The target is the manganese transport regulator from Coriobacteriia.

Target sequence: MLGTSGEDYIKAVLVLRTELGYCRNIDISTLLDVSKASVTRALANLSSCGLIDMVNHDVRLTPEGERLATAILEKYRFFERLLRDAGVDGRIALEEACRMEHCLSEDSFRKLLRYLGG

Starting minibinder: MTLEEVIKTDDEDDAKEYVRELAKRHGISPLVKVMVFTYLFYLQNDGEEAAEAFLRAFLARKGFSEEKQKEKAAAFAARIEELDAEDNQ

Predicted complex (target, then binder):
């Protein structure tokens, strides 16, 4: 199970690959506004967990990494939509959705969705 | 540091710092910040045609027509120039 920082990094990899078609350490550093050293340490941890691979300076998601990042991003987007539908200001909705995503495990999120009928 | 100066440095760390400051001063979102950085990266390394091609490829992935790609890529470039000029008043 990833910690909050690891979730932010793997989500960033998925977002960047989707938007740019590739993902480099400096893209992550730029997106998250963190040092290149911090990115290197985070990616090493994700790699040791079998979630990413580095191929010619391109950060790629393993099948497991992609599944996890997708689940995290889906959880984030669900809460963002829910908050917006409830009338929460867009900037605040993005910020609070991120916090809500970090507070729930993937298992708890899936159970919550089933309970709510989704 | 001006946009022109950053492009001449051919240093990706200078481009990153330029964009960080630009985003802070003008409230640019994290994703748009990366877009500006990537655009500058291509300007530094491969020139204007490559930078425009990047923007158009990004817009194509979003589903915009070729006509809209040209329009929006030009607008993106022009906006960066405007912000740079504003910062150097």
């Amino acid at each position: 199970m990833l910690g909050t920082s690891g979730e932010d990094y793997i989500k960033a990899v998925l977002v960047l690959r989707t938007e740019l078609g590739y993902c480099r350490n400096i893209d992550i550093s730029t997106l998250l506004d963190v040092s290149k050293a911090s990115v290197t340490r985070a990616l090493a941890n994700l790699s040791s967990c079998g979630l990413i691979d580095m191929v010619n300076h391109d950060v790629r998601l393993t099948p497991e990494g992609e599944r996890l990042a997708t689940a995290i991003l889906e959880k984030y987007r669900f809460f963002e939509r829910l908050l917006r539908d409830a009338g929460v200001d867009g900037r605040i909705a993005l910020e609070e959705a991120c916090r809500m995503e970090h507070c729930l495990s993937e298992d708890s999120f899936r159970k919550l969705l089933r309970y709510l009928g989704g | 540091m001006t946009l022109e100066e950053v492009i001449k440095t051919d240093d990706e760390d200078d481009a990153k710092e330029y964009v960080r400051e630009l985003a802070k001063r003008h409230g640019i979102s994290p994703l748009v910040k990366v877009m500006v950085f990537t655009y500058l990266f291509y300007l530094q390394n491969d020139g204007e045609e490559a930078a425009e091609a990047f923007l158009r490829a990004f817009l194509a992935r979003k589903g915009f027509s070729e006509e809209k790609q040209k329009e929006k890529a030009a607008a993106f470039a022009a906006r960066i120039e405007e912000l740079d000029a504003e910062d150097n008043q």

All structures and binding outcomes here are computed predictions, not measurements.

## Round 1

Q: Can you tell me whether the binder substitutions D13P/Y42F damage the interface?

A: Yes, predicted binding suffers greatly. Binder D13 originally forms a salt bridge with target K36, while Y42 grazes target Y22. The variant cannot be placed reliably. Proline removes the charge and may distort helix 2, though its effect is not isolated.

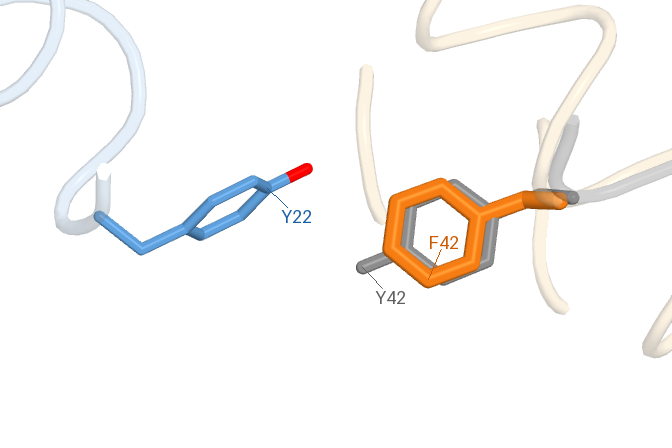
Y42F near target Y22, overlaid on the earlier pose, with the old side chain gray, the new orange and the target blue. The close-ups each come from a single predicted structure, whose polar contacts are dashed; only those that persist from model to model count as bonds in the text.

## Round 2

Q: Could you comment on whether V34W/F41W favours or disfavours binding?

A: It strongly disfavours predicted binding. In helix 3, binder V34 nestles against target L16, T30 and L31, and F41 skims target R24. No dependable pose emerges with the tryptophans, perhaps because they overcrowd this face.

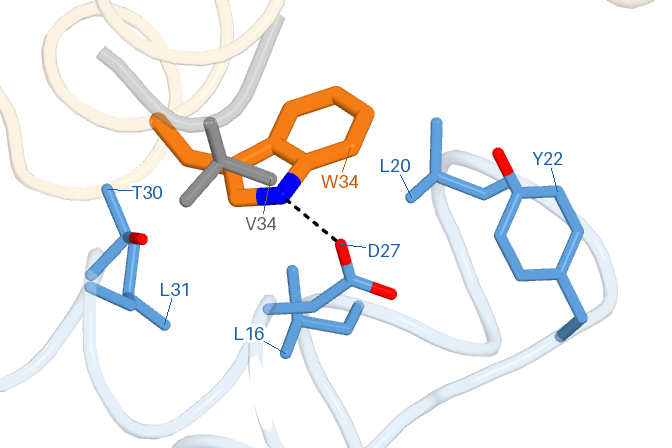
V34W among target L16, L20, Y22, D27, T30 and L31.

## Round 3

Q: Is K16H/K62E a stronger or weaker binder than the working design?

A: Far weaker, by prediction. Binder position 16 trades a hydrogen bond to target S29 for packing against target T30. In helix 4, K62E replaces a salt bridge to target E19 with neighbouring negative charges, which probably repel.

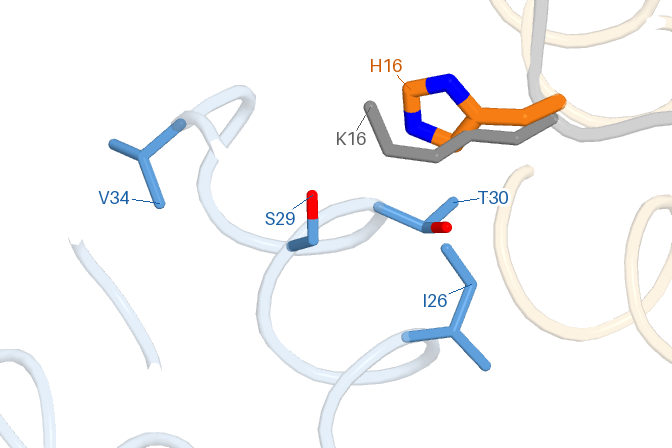
K16H near target S29 and T30.

## Round 4

Q: Does P30L/Y42N damage the interface?

A: Yes, modelled binding suffers badly. Binder P30 originally rests against target L31, and Y42 brushes target Y22. The variant's placement is uncertain, so contacts cannot show which substitution is responsible.

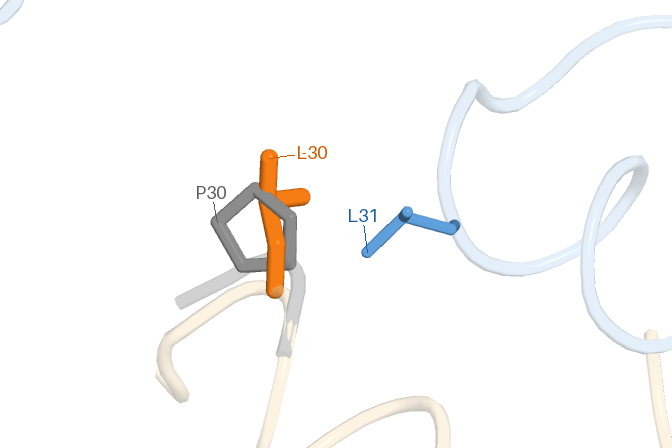
P30L beside target L31.

## Round 5

Q: Does E17D/F58Y favour or disfavour binding?

A: It favours predicted binding and becomes the working design. In helix 4, Y58 keeps the ring's packing against target E19 and adds a hydrogen bond to it. The new hydroxyl plausibly explains the gain, since position 17 has no lasting target contact before or after, but neither substitution is tested alone.

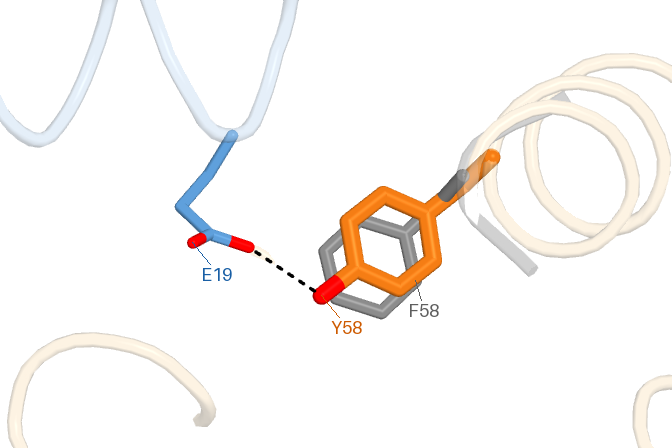
F58Y beside target E19.

## Round 6

Q: Is E12Y/Y42L stronger or weaker than the working design?

A: Weaker, as modelled. Binder Y12 lies against target I26 and K36 but cannot keep glutamate's salt bridge, and D13 also loses its bridge to target K36. L42 gives up a faint contact with target Y22, and Y58 replaces F54 against target L20. The lost charge pairing may be the main cost.

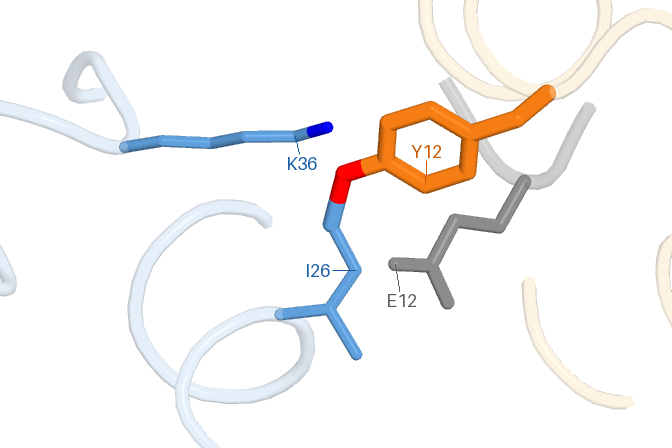
E12Y beside target I26 and K36.

## Round 7

Q: Can you tell me whether F41H/F54L harms the interface?

A: Yes, binding is expected to suffer. Binder position 41 still only grazes target R24. The smaller L54 loses phenylalanine's packing against target L20 and merely brushes target Y22, while R61 loses a hydrogen bond to the target E19 backbone. Helix 4 may sit less snugly.

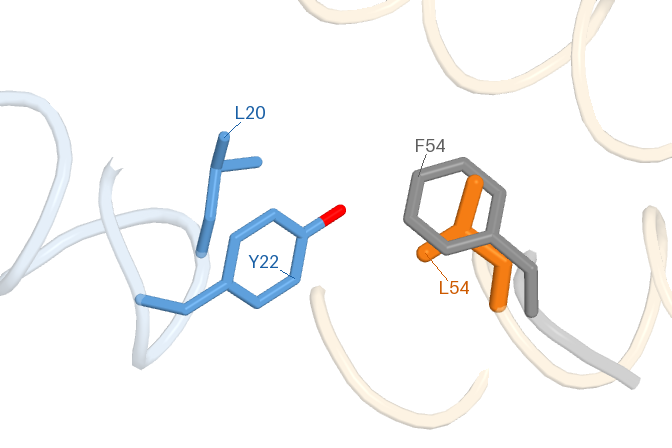
F54L near target L20 and Y22.

## Round 8

Q: Would you say P30L/T38Y favours or disfavours binding?

A: It heavily disfavours computed binding. Beforehand, binder P30 lightly touches target L31, and T38 skims target Y22, R24 and D27. The variant has no trustworthy pose. Tyrosine may be too bulky here, although P30L, shared with round 4, could also be responsible.

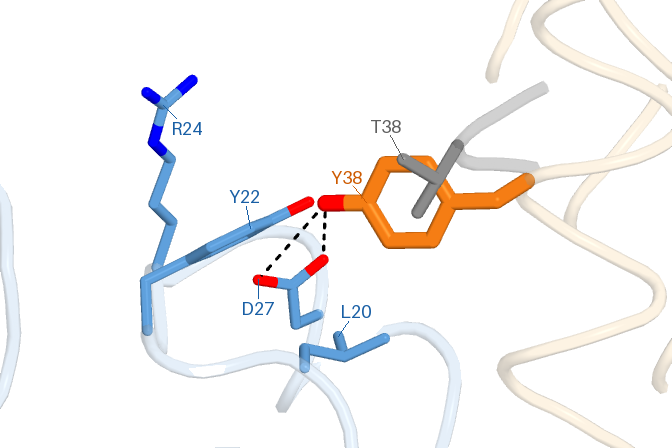
T38Y among target L20, Y22, R24 and D27.

## Round 9

Q: Is L31Y/F37L a stronger or weaker binder than the working design?

A: Much weaker, the prediction says. Binder L31 normally leans on target E19, and F37 covers target I26 and T30. Enlarging one and shrinking the other may spoil the fit of helix 3, but the new contacts cannot be determined.

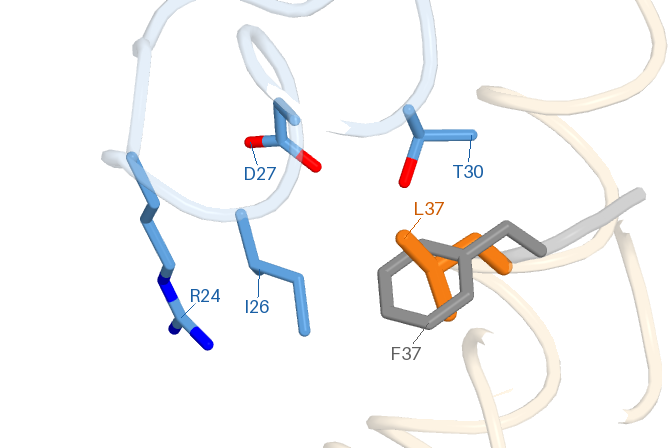
F37L near target I26 and T30.

## Round 10

Q: Does K16P/F41Y damage the interface?

A: Yes, predicted binding falls sharply. Binder K16 originally hydrogen-bonds to target S29, and F41 brushes target R24. No reliable arrangement is found afterwards. Proline lacks a backbone amide hydrogen and may disrupt helix 2.

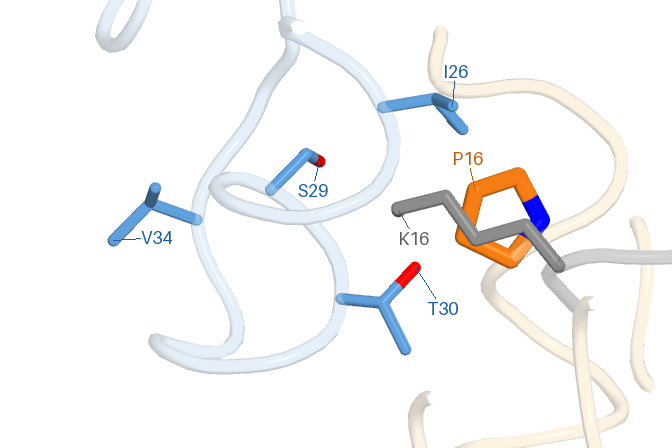
K16P near target I26 and S29.

## Round 11

Q: Could you comment on whether K16V/Y42D favours or disfavours binding?

A: It is predicted to do neither, so the working design stays. Binder V16 packs against target I26 instead of bonding to target S29, and D42 loses a light touch on target Y22. Binder R20 and K33 gain salt bridges to target D33, and R20 bonds to the target S29 backbone, possibly offsetting the losses.

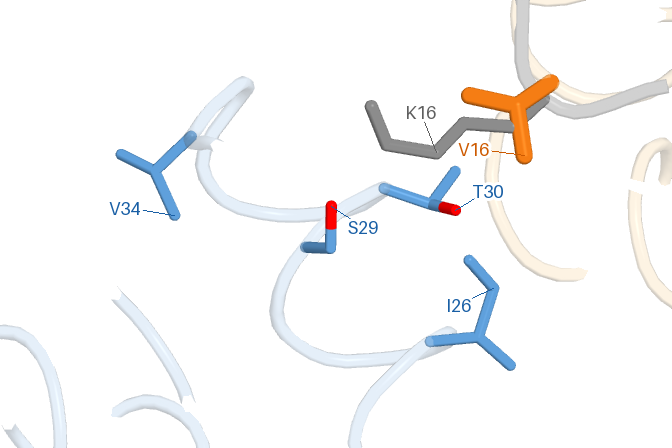
K16V near target I26 and S29.

## Round 12

Q: Is K16V/F41E stronger or weaker than the working design?

A: Stronger, by prediction, and both substitutions are kept. Binder V16 again meets target I26, while R20 bridges to target D33 and hydrogen-bonds to the backbone of target S29 and V34. E41 turns a glancing contact with target R24 into a salt bridge. Comparison with round 11 points to this charge pair, although that variant also carries Y42D.

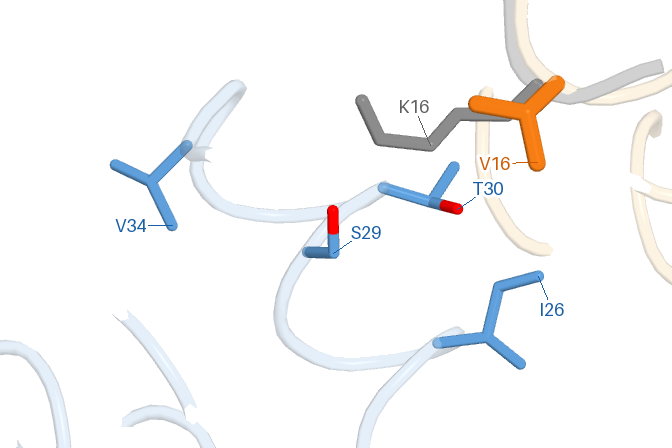
K16V with target I26, S29, T30 and V34.

## Round 13

Q: Can you tell me whether V34T/Y58F damages the interface?

A: Yes, modelled binding suffers. Binder position 34 leaves target L16, T30 and L31 for target D27. F58 rests against target E19 and L20 but lacks tyrosine's hydrogen bond. Both the polar threonine at a largely hydrophobic patch and the missing bond could contribute.

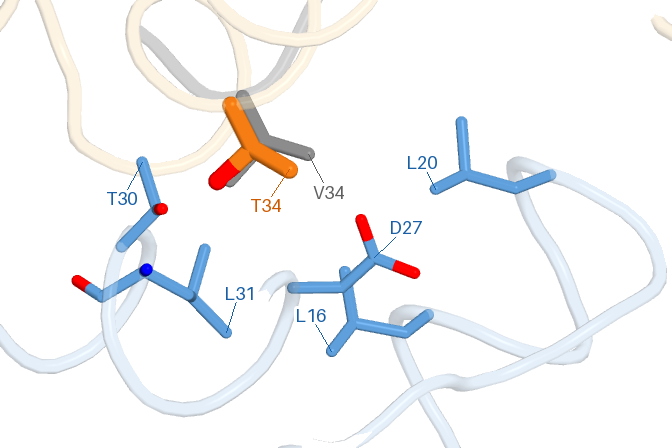
V34T among target L16, D27, T30 and L31.

## Round 14

Q: Does D13E/G27Q favour or disfavour binding?

A: Neither, as computed, and it is not kept. Binder E13 preserves the salt bridge to target K36, suggesting that either acid serves. In a binder loop, Q27 turns a slight contact with target R91 into a backbone hydrogen bond, without evident benefit.

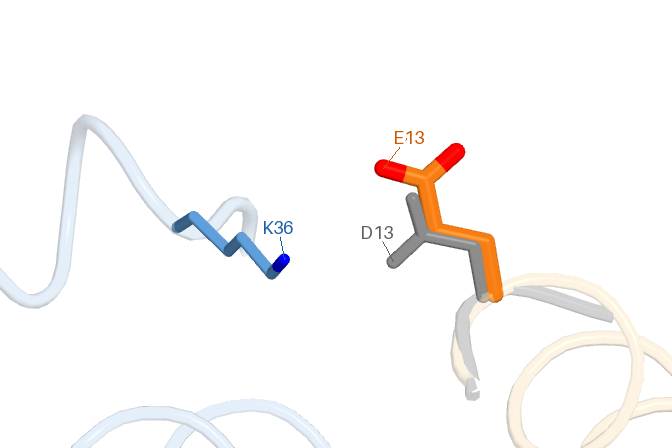
D13E beside target K36.

## Round 15

Q: Is T38N/A57K a stronger or weaker binder than the working design?

A: Stronger, as modelled, and it becomes the working design. Binder T38 only brushes target L20 and Y22, whereas N38 hydrogen-bonds to target Y22, R24 and D27. An amide both donates and accepts hydrogen bonds, which suits this polar cluster. Position 57 makes no steady target contact either way, so N38 is the likelier, though unproven, cause.

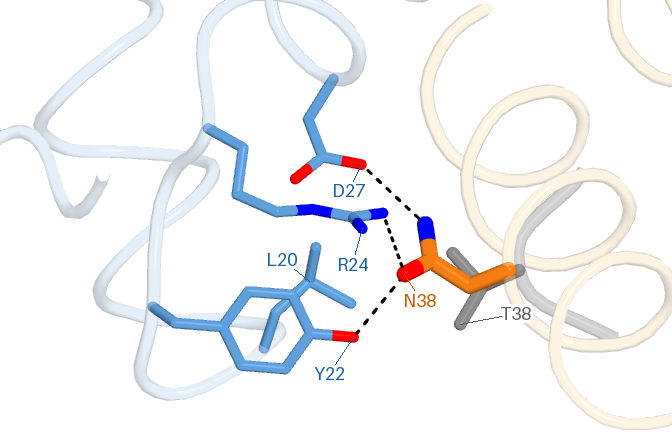
T38N among target Y22, R24 and D27.

## Round 16

Q: Does D10G/E12Q harm the interface?

A: No, predicted binding holds, and the working design is unchanged. Binder loop position 10 has no stable target contact in either form. Q12 loses the salt bridge to target K36 and only skims target R24 and I26. Binder D13 may be enough to pair with that lysine.

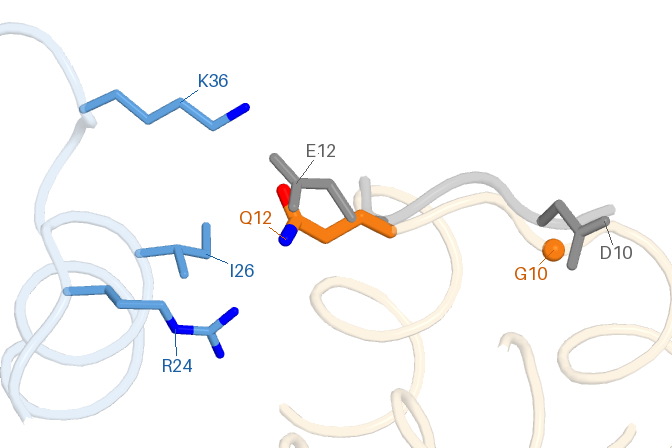
D10G/E12Q with target R24, I26 and K36.

## Round 17

Q: Would you say E12Q/K62Q favours or disfavours binding?

A: It is expected to do neither and is set aside. Binder Q12 still lies against target I26, and Q62 grazes target E19. The pair's salt bridges to target K36 and E19 disappear, suggesting that neither is essential here.

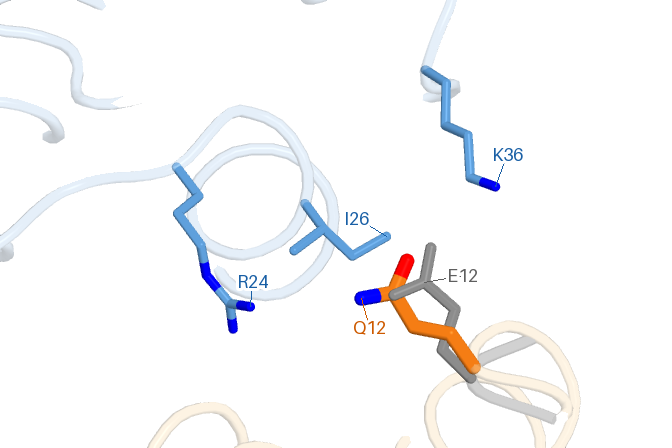
E12Q near target I26 and K36.

## Round 18

Q: Is R20H/L31M stronger or weaker than the working design?

A: About on par in predicted binding, so it is not adopted. Binder H20 touches target D33 but loses arginine's salt bridge and its bond to the target V34 backbone. M31 keeps contact with target E19 and also reaches target L16, L20 and L31. The added packing may balance the polar losses.

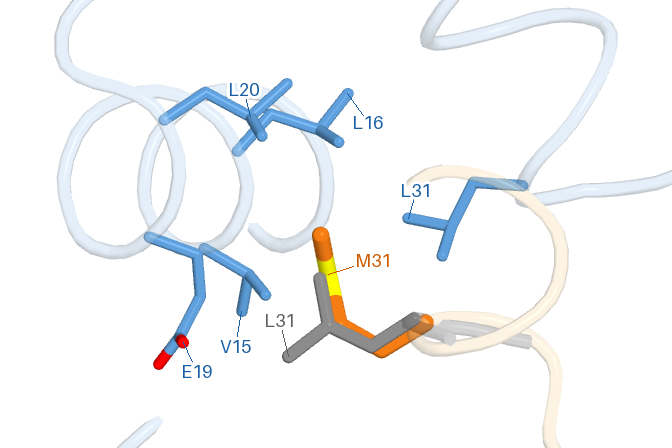
L31M among target L16, E19, L20 and L31.

## Round 19

Q: Can you tell me whether L59F/K62Q damages the interface?

A: No, computed binding holds, and the working design stays. Binder Q62 replaces the salt bridge to target E19 with a hydrogen bond, apparently an adequate exchange. Position 59 still lacks steady target contact. Binder V34 gains packing against target D27, while R20 loses its bond to the target V34 backbone.

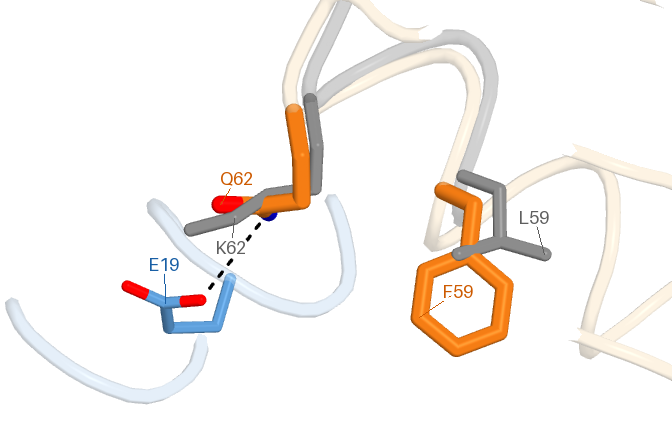
L59F/K62Q with target E19.

## What the predictions favour

The best design carries K16V/E17D/T38N/F41E/A57K/F58Y and is predicted to bind far better than the start, with a confidently modelled interface.

Final sequence: MTLEEVIKTDDEDDAVDYVRELAKRHGISPLVKVMVFNYLEYLQNDGEEAAEAFLRKYLARKGFSEEKQKEKAAAFAARIEELDAEDNQ

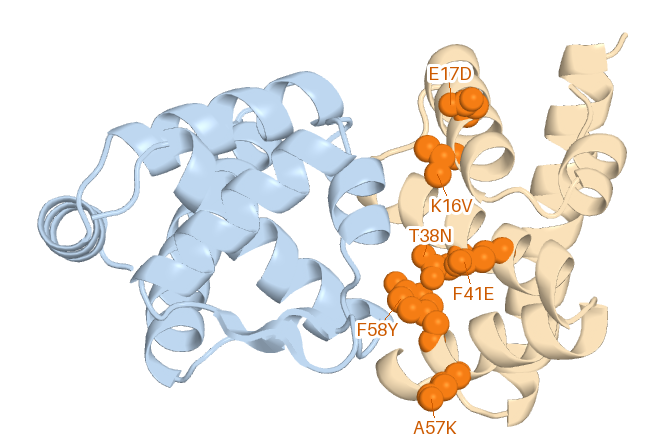
The final complex, with the target pale blue, the binder pale orange and substituted side chains as orange spheres.

The predictions favour hydrophobic packing at the centre: binder V34 against target L16, T30 and L31, binder V16 and F37 against target I26, P30 against target L31, and F54 against target L20.

Around this, each improvement includes a matched polar partner: the Y58 hydroxyl for target E19, the E41 acid for target R24, and the N38 amide for target Y22, R24 and D27. An acid at binder position 13 pairs with target K36, and binder R61 bonds to the backbone of target E19 and L20. Positions 12 and 62 tolerate glutamine.

The warnings are inferred from paired substitutions. The predictions disfavour proline in helix 2, an acid at 62 facing target E19, bulky or polar residues at 34, leucine at 30, 37 or 54, and tyrosine at 12, 31 or 38.